The target is a transcriptional repressor from Mesorhizobium sp. The binding site combines helical residues (R3, Q7, L10, G11, A14, R15 and E50), the strand residue L64, and loop residues including S16, E17, G51, L52 and C65 to S68.

Target sequence: MPRRNQQLVLGALARSERPMGAYELLELLRQEGLRSPLQIYRALDRLIEEGLVHRIESLSAFALCVHSECTHGRAAFAICANCGRASEVHDPALERVLRRIARRQGFRTKSATVELSGLCEACAHA

Starting design, a 64-residue minibinder: SASRQAEALIRQAERYKKEGMSSSDRESALSELFDGFSEIDWSKLPSSLKRRVVRAIREVYAAA

Predicted complex (target, then binder):
Amino acid sequence: MPRRNQQLVLGALARSERPMGAYELLELLRQEGLRSPLQIYRALDRLIEEGLVHRIESLSAFALCVHSECTHGRAAFAICANCGRASEVHDPALERVLRRIARRQGFRTKSATVELSGLCEACAHA
Amino acid sequence: SASRQAEALIRQAERYKKEGMSSSDRESALSELFDGFSEIDWSKLPSSLKRRVVRAIREVYAAA
Repeated sequence: MPRRNQQLVLGALARSERPMGAYELLELLRQEGLRSPLQIYRALDRLIEEGLVHRIESLSAFALCVHSECTHGRAAFAICANCGRASEVHDPALERVLRRIARRQGFRTKSATVELSGLCEACAHA
Repeated sequence: SASRQAEALIRQAERYKKEGMSSSDRESALSELFDGFSEIDWSKLPSSLKRRVVRAIREVYAAA
């Protein structure tokens, strides 16, 4: 059932500190009966539509978007360039700035991703 | 109902988080939470409640 696949994908992402690509998810969930990339992409598309998952564009990977007020496809993440760990960043001021920028351009935003690339605390001190 | 099940699961996850856990207790708690997670009919939940469930489970996973 497609609903079970969504729950399985969501569970896999909940257990991971790193964003996961579609083929990583497929490989991890093969033992649970998911054998087709199409099953993974359908589950991810539905989870993204519901605002529970966000695509990390720089990594072609997917991460949970579970902090409150994650709506309208907007997400921000800090991504460690060394270990790949992604942390959800949330600040209402960021959303206001993005809305203001779009308005100044006459742009109707459907989604937005802000990705910070750098080093997490652990990797910065290694 | 699905909503009642989801809210019960959230309360269970919050209780585990507050109590502190050994590594083996955490594994057992997560197993119970994911069992409950799998029993909920997600098609009947609003997105905000789905998000609360997943957030609650992830916070148990992240607890040291």

The binder meets this site with its second helix, its third helix and the loop between them. Every structure and binding outcome described here is computed rather than measured.

## Mutant 1: position 34

Carrying F to I at position 34, the binder is predicted to attach to the target less firmly. F34, in the binder's second helix, rests against target G11 and R15. The mutant cannot be placed reliably on the target, so its contacts are unknown. Isoleucine branches close to the backbone and may lack the reach to cover the flat patch at G11. The starting design remains the running best.

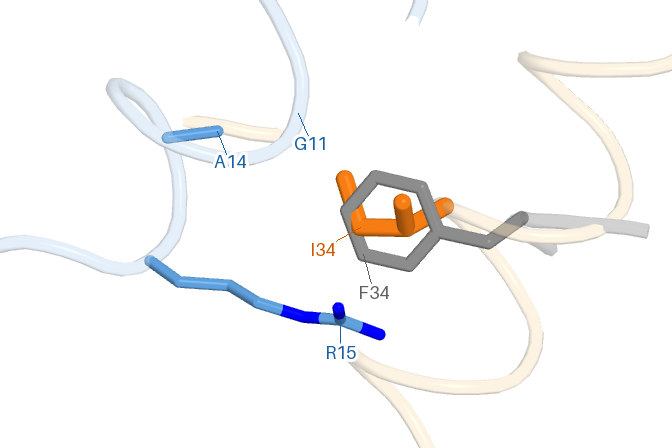
F to I at position 34 beside target G11, A14 and R15, with the old side chain gray, the new one orange and the target's residues blue. Only one of the repeated predictions is pictured each time, with dashes for its possible hydrogen bonds; the description keeps to bonds found in a majority of the models.

## Mutant 2: position 55

According to the prediction, R to M at position 55 makes the binder worse at holding the target. R55, in the third helix, lies against target V66. Methionine could in principle offer similar nonpolar contact, yet the mutant's placement is uncertain, which suggests that arginine's charged end matters beside this loop. R55 stays.

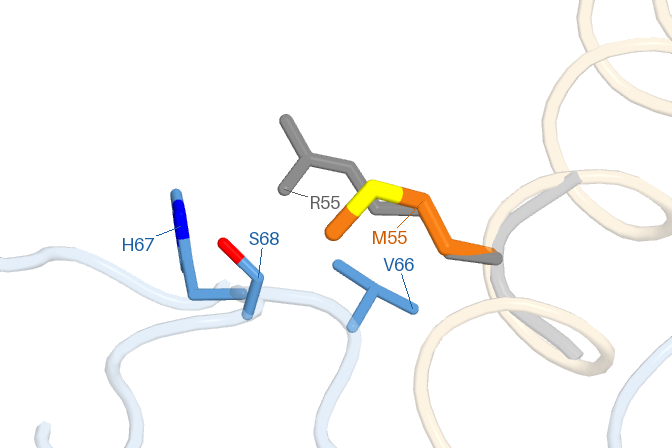
R to M at position 55, with target V66, H67 and S68.

## Mutant 3: position 51

With R to W at position 51, predicted binding deteriorates relative to the running best. R51, in the third helix, touches target L52 and V66 and hydrogen bonds to the backbone of G51 and C70. No dependable binding geometry emerges for the mutant. A rigid indole probably cannot replace a flexible side chain that donates hydrogen bonds in several directions. The substitution is dropped.

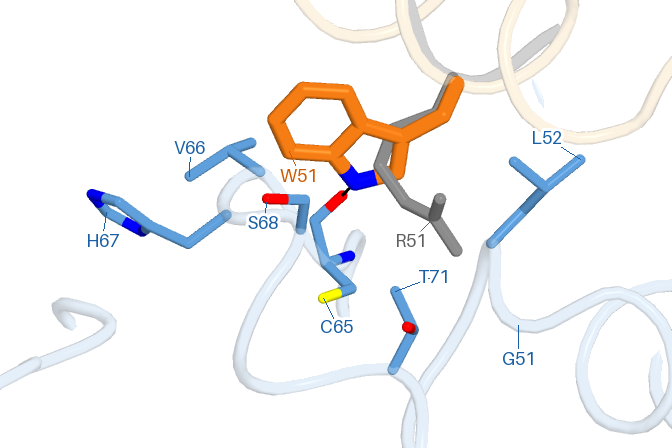
R to W at position 51, with target G51, L52, C65 to S68 and T71.

## Mutant 4: position 58

Carrying R to M at position 58, the binder is expected to attach less firmly. R58, in the third helix, leans on target L64 and hydrogen bonds to the backbone of L13 and S16. The model leaves the mutant's position unresolved. Methionine keeps a long side chain but has no charged tip, which may be a drawback near exposed backbone carbonyls. It is not kept.

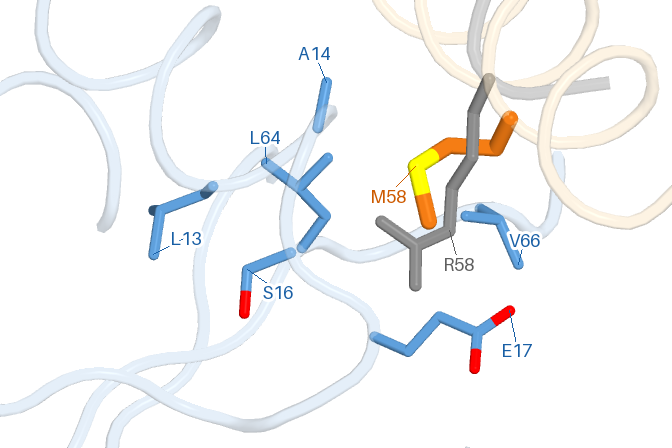
R to M at position 58, with target L13, A14, S16, E17, L64 and V66.

## Mutant 5: position 37

The prediction is that F to P at position 37 leaves the binder worse at holding the target. F37, in the second helix, covers target Q7 and L10, and its backbone hydrogen bonds to Q7. The mutant has no trustworthy docked arrangement. Proline removes the aromatic surface and may also distort the helix. F37 is retained.

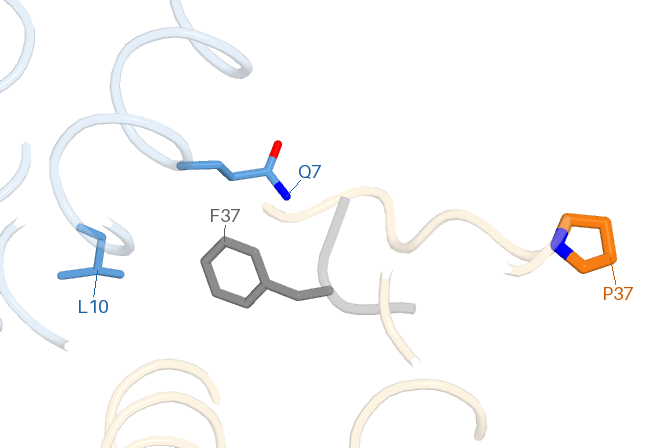
F to P at position 37 near target Q7 and L10, with the mutant laid onto the earlier design's pose.

## Mutant 6: position 47

For S to H at position 47, modelled binding deteriorates against the running best. S47, in the third helix, only grazes target E50 and L52, and the mutant cannot be positioned with any certainty. So light a contact does not explain the loss, although the larger ring may crowd this edge of the site. Serine stays.

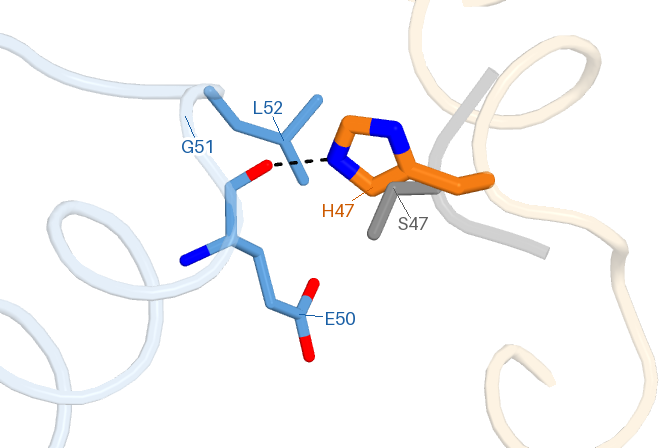
S to H at position 47, with target E50, G51 and L52.

## Mutant 7: position 34

Carrying F to M at position 34, the binder is predicted to attach more firmly. M34 lies against target G11 and R15, just as F34 does, and binder R58 gains contact with target A14. Methionine is long, unbranched and flexible, so it may settle onto this shallow surface better than either a rigid ring or the shorter isoleucine. This mutant becomes the running best.

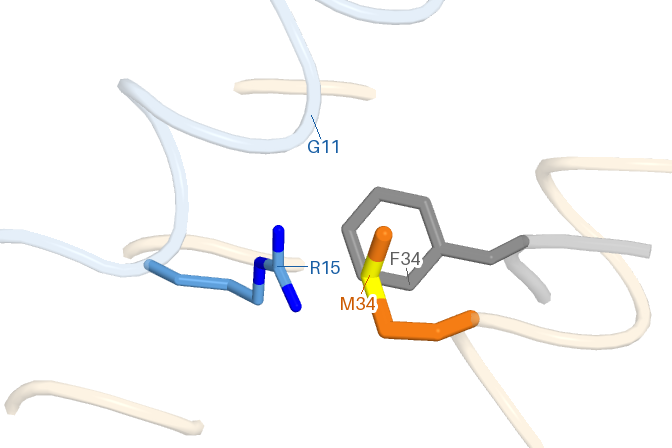
F to M at position 34, with target G11 and R15.

## Mutant 8: position 58

According to the prediction, R to K at position 58 makes the binder better at holding the target. In the running best, R58 touches target A14 and L64 and hydrogen bonds to the backbone of S16. K58 keeps only the L64 contact, while binder S47 gains a hydrogen bond to target E50. Taken with the methionine result, this suggests that positive charge matters more here than arginine's particular hydrogen bonds. K58 is carried forward alongside M34.

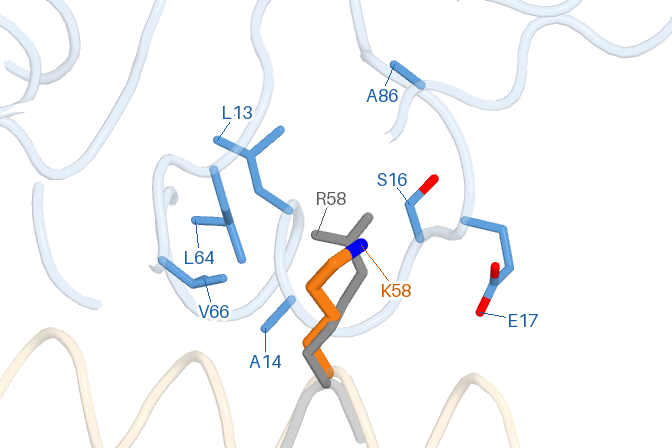
R to K at position 58, with target residues including L13, A14, S16, E17 and L64.

## Mutant 9: position 38

With S to F at position 38, predicted binding persists essentially unchanged. S38, in the second helix, just brushes target Q7, whereas F38 lies against Q7 and L8. The added contact brings no clear benefit, perhaps because the ring remains partly exposed at the rim of the site. The running best keeps S38.

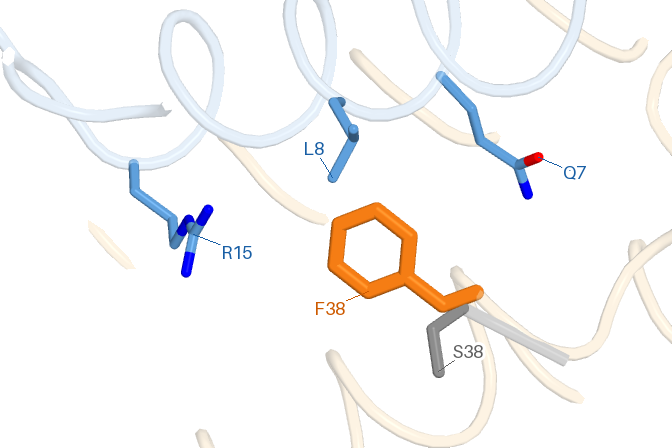
S to F at position 38, with target Q7, L8 and R15.

## Mutant 10: position 54

Carrying V to L at position 54, the binder is expected to grip the target more firmly. In the running best, V54 in the third helix reaches only target L10. L54 extends to L10, L64 and V66, and probably fills this hydrophobic patch more completely. The gain comes despite the loss of the hydrogen bond from binder S47 to target E50 and the contact of binder K58 with target L64. L54 joins the running best.

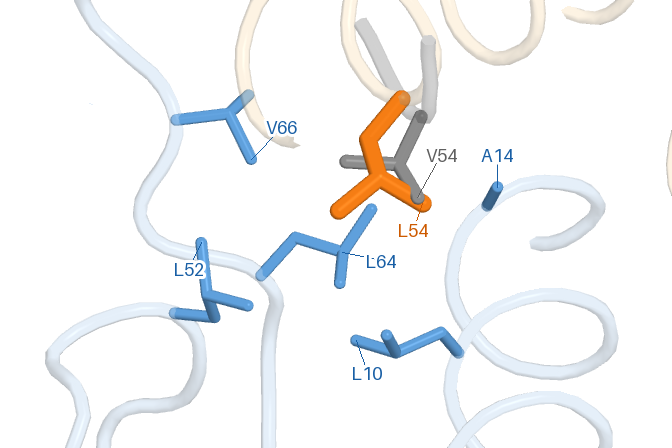
V to L at position 54, with target L10, A14, L52, L64 and V66.

## Mutant 11: position 61

In the prediction, Y to R at position 61 makes the binder about as good as before at holding the target. Y61, late in the third helix, rests on target R15. R61 keeps that contact, reaches E17 and hydrogen bonds to the backbone of A14 and R15.

Elsewhere, binder M34 gains contact with target A14, and binder S47 touches and hydrogen bonds to target E50. However, binder L54 and I57 lose contact with target V66 and A14, respectively. The gains and losses may simply cancel. Y61 stays.

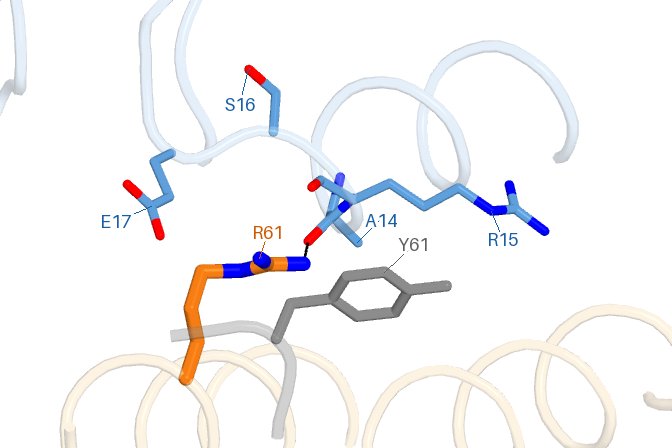
Y to R at position 61, with target A14, R15, S16 and E17.

## Mutant 12: position 54

For L to H at position 54, computed binding deteriorates sharply. L54 sits among target L10, L64 and V66, and no reliable complex is obtained with histidine in its place. Burying a polar ring among these nonpolar side chains is likely to be costly, consistent with both valine and leucine faring better. L54 is retained.

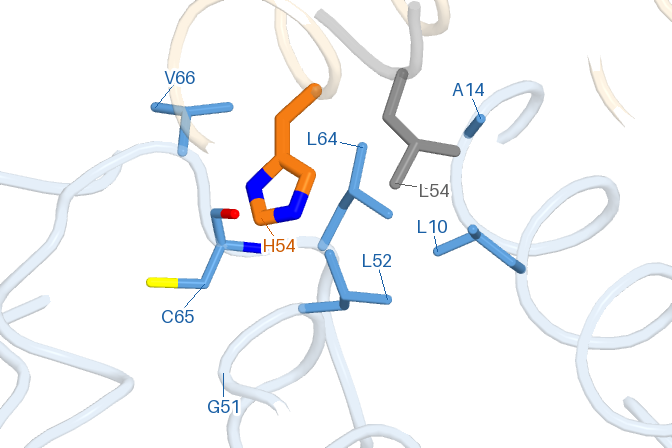
L to H at position 54, with target residues including L10, L52, L64 and V66.

## Mutant 13: position 62

Carrying A to L at position 62, the binder is predicted to attach far less firmly. A62, near the end of the third helix, has only a glancing contact with target E17, and L62 presses against it. Binder S47 gains a hydrogen bond to target E50, while binder I57 loses contact with target A14. A bulky nonpolar group beside a charged glutamate may nudge the helix out of place, though these shifts hardly account for so large a loss. Alanine stays.

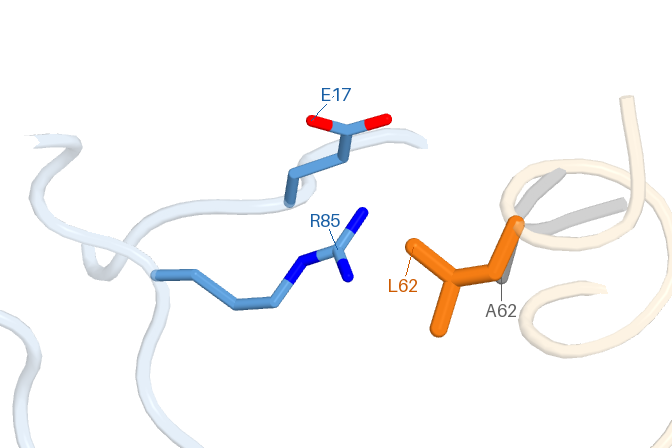
A to L at position 62, with target E17 and R85.

## Mutant 14: position 42

According to the prediction, W to F at position 42 makes the binder better at holding the target. Both W42 and F42, in the loop between the second and third helices, lie against target Q7 and L10. The unchanged contacts leave the reason open, but the smaller ring may fit more comfortably. F42 is carried into the running best.

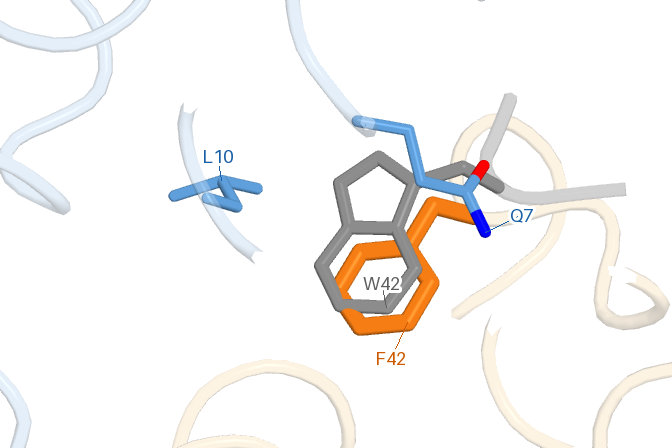
W to F at position 42, with target Q7 and L10.

## Mutant 15: position 40

With I to L at position 40, modelled binding deteriorates greatly. I40, in the same loop, hydrogen bonds to target Q7 through its backbone, and L40 does too, so the interface offers no explanation. Isoleucine's branching may help hold the binder's own loop in shape. The substitution is dropped.

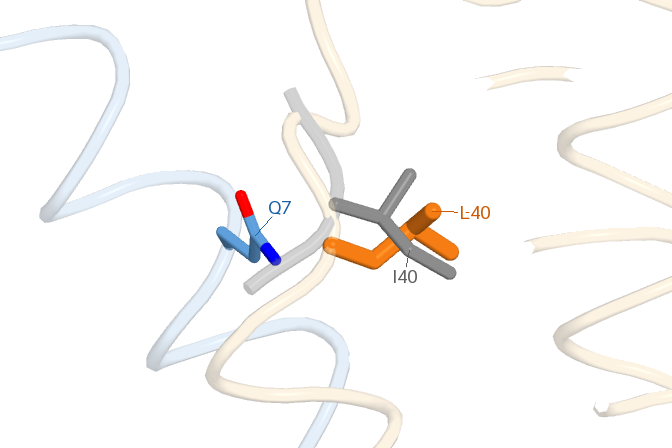
I to L at position 40, with target Q7.

## Mutant 16: position 37

Carrying F to Q at position 37, the binder is expected to attach much less firmly. F37 now covers target Q7, L10 and G11 and keeps its backbone hydrogen bond to Q7. The mutant's placement is uncertain. Glutamine suits a helix, yet it loses out as proline does, which points to the missing hydrophobic ring as a shared cause. F37 stays.

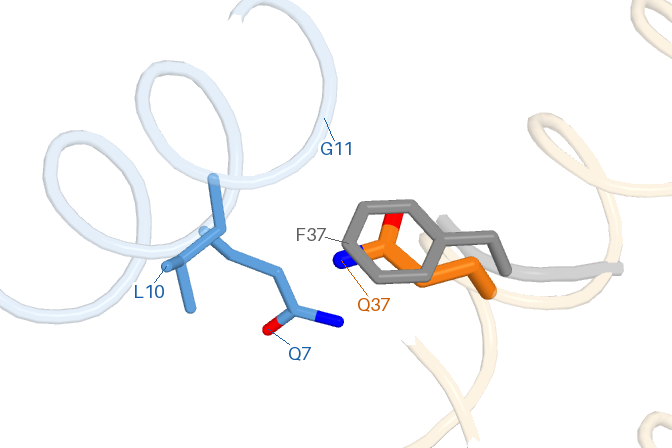
F to Q at position 37, with target Q7, L10 and G11.

## The final design

Mutant 14 is the overall best, with a confidently modelled interface and far better predicted binding than the starting design. It combines F to M at position 34, W to F at position 42, V to L at position 54 and R to K at position 58.

Final sequence: SASRQAEALIRQAERYKKEGMSSSDRESALSELMDGFSEIDFSKLPSSLKRRVLRAIKEVYAAA

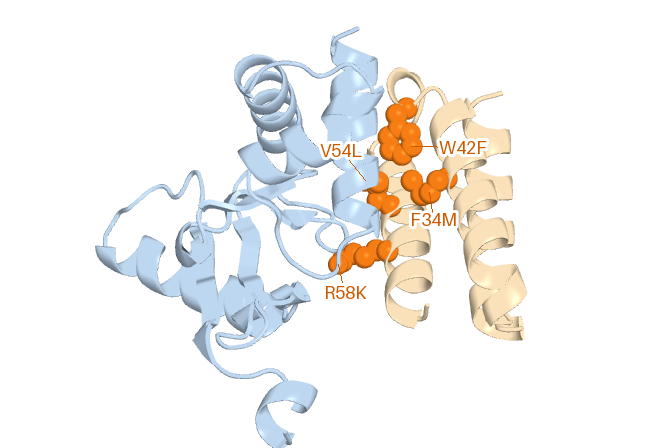
The whole final complex, with the target pale blue, the binder pale orange and the side chains that differ from the start as orange spheres.

## What the target wants

The predictions favor well-fitted hydrophobic side chains along the target helix running from Q7 to R15. On the binder, that means flexible methionine at position 34 over G11 and R15, and phenylalanine at positions 37 and 42 over Q7 and L10. Leucine at position 54 bridges target L10 and L64, while isoleucine is preferred at position 40, whose backbone bonds to Q7.

Around this core, the favored design carries positive charge. Binder K50, never varied, forms a salt bridge with target E50. Binder R51 hydrogen bonds to the target backbone at G51, C65 and S68, and binder R55 does so at V66. Lysine is the best residue tried at position 58, although it has no clear target contact in the final model. Positions 38 and 61 tolerate the substitutions tried without a clear gain.

The predictions argue against polar residues at binder positions 37 and 54, proline at 37, isoleucine at 34 and leucine at 40. They also disfavor hydrophobic replacements at 51, 55 and 58, and added bulk at 47 and 62.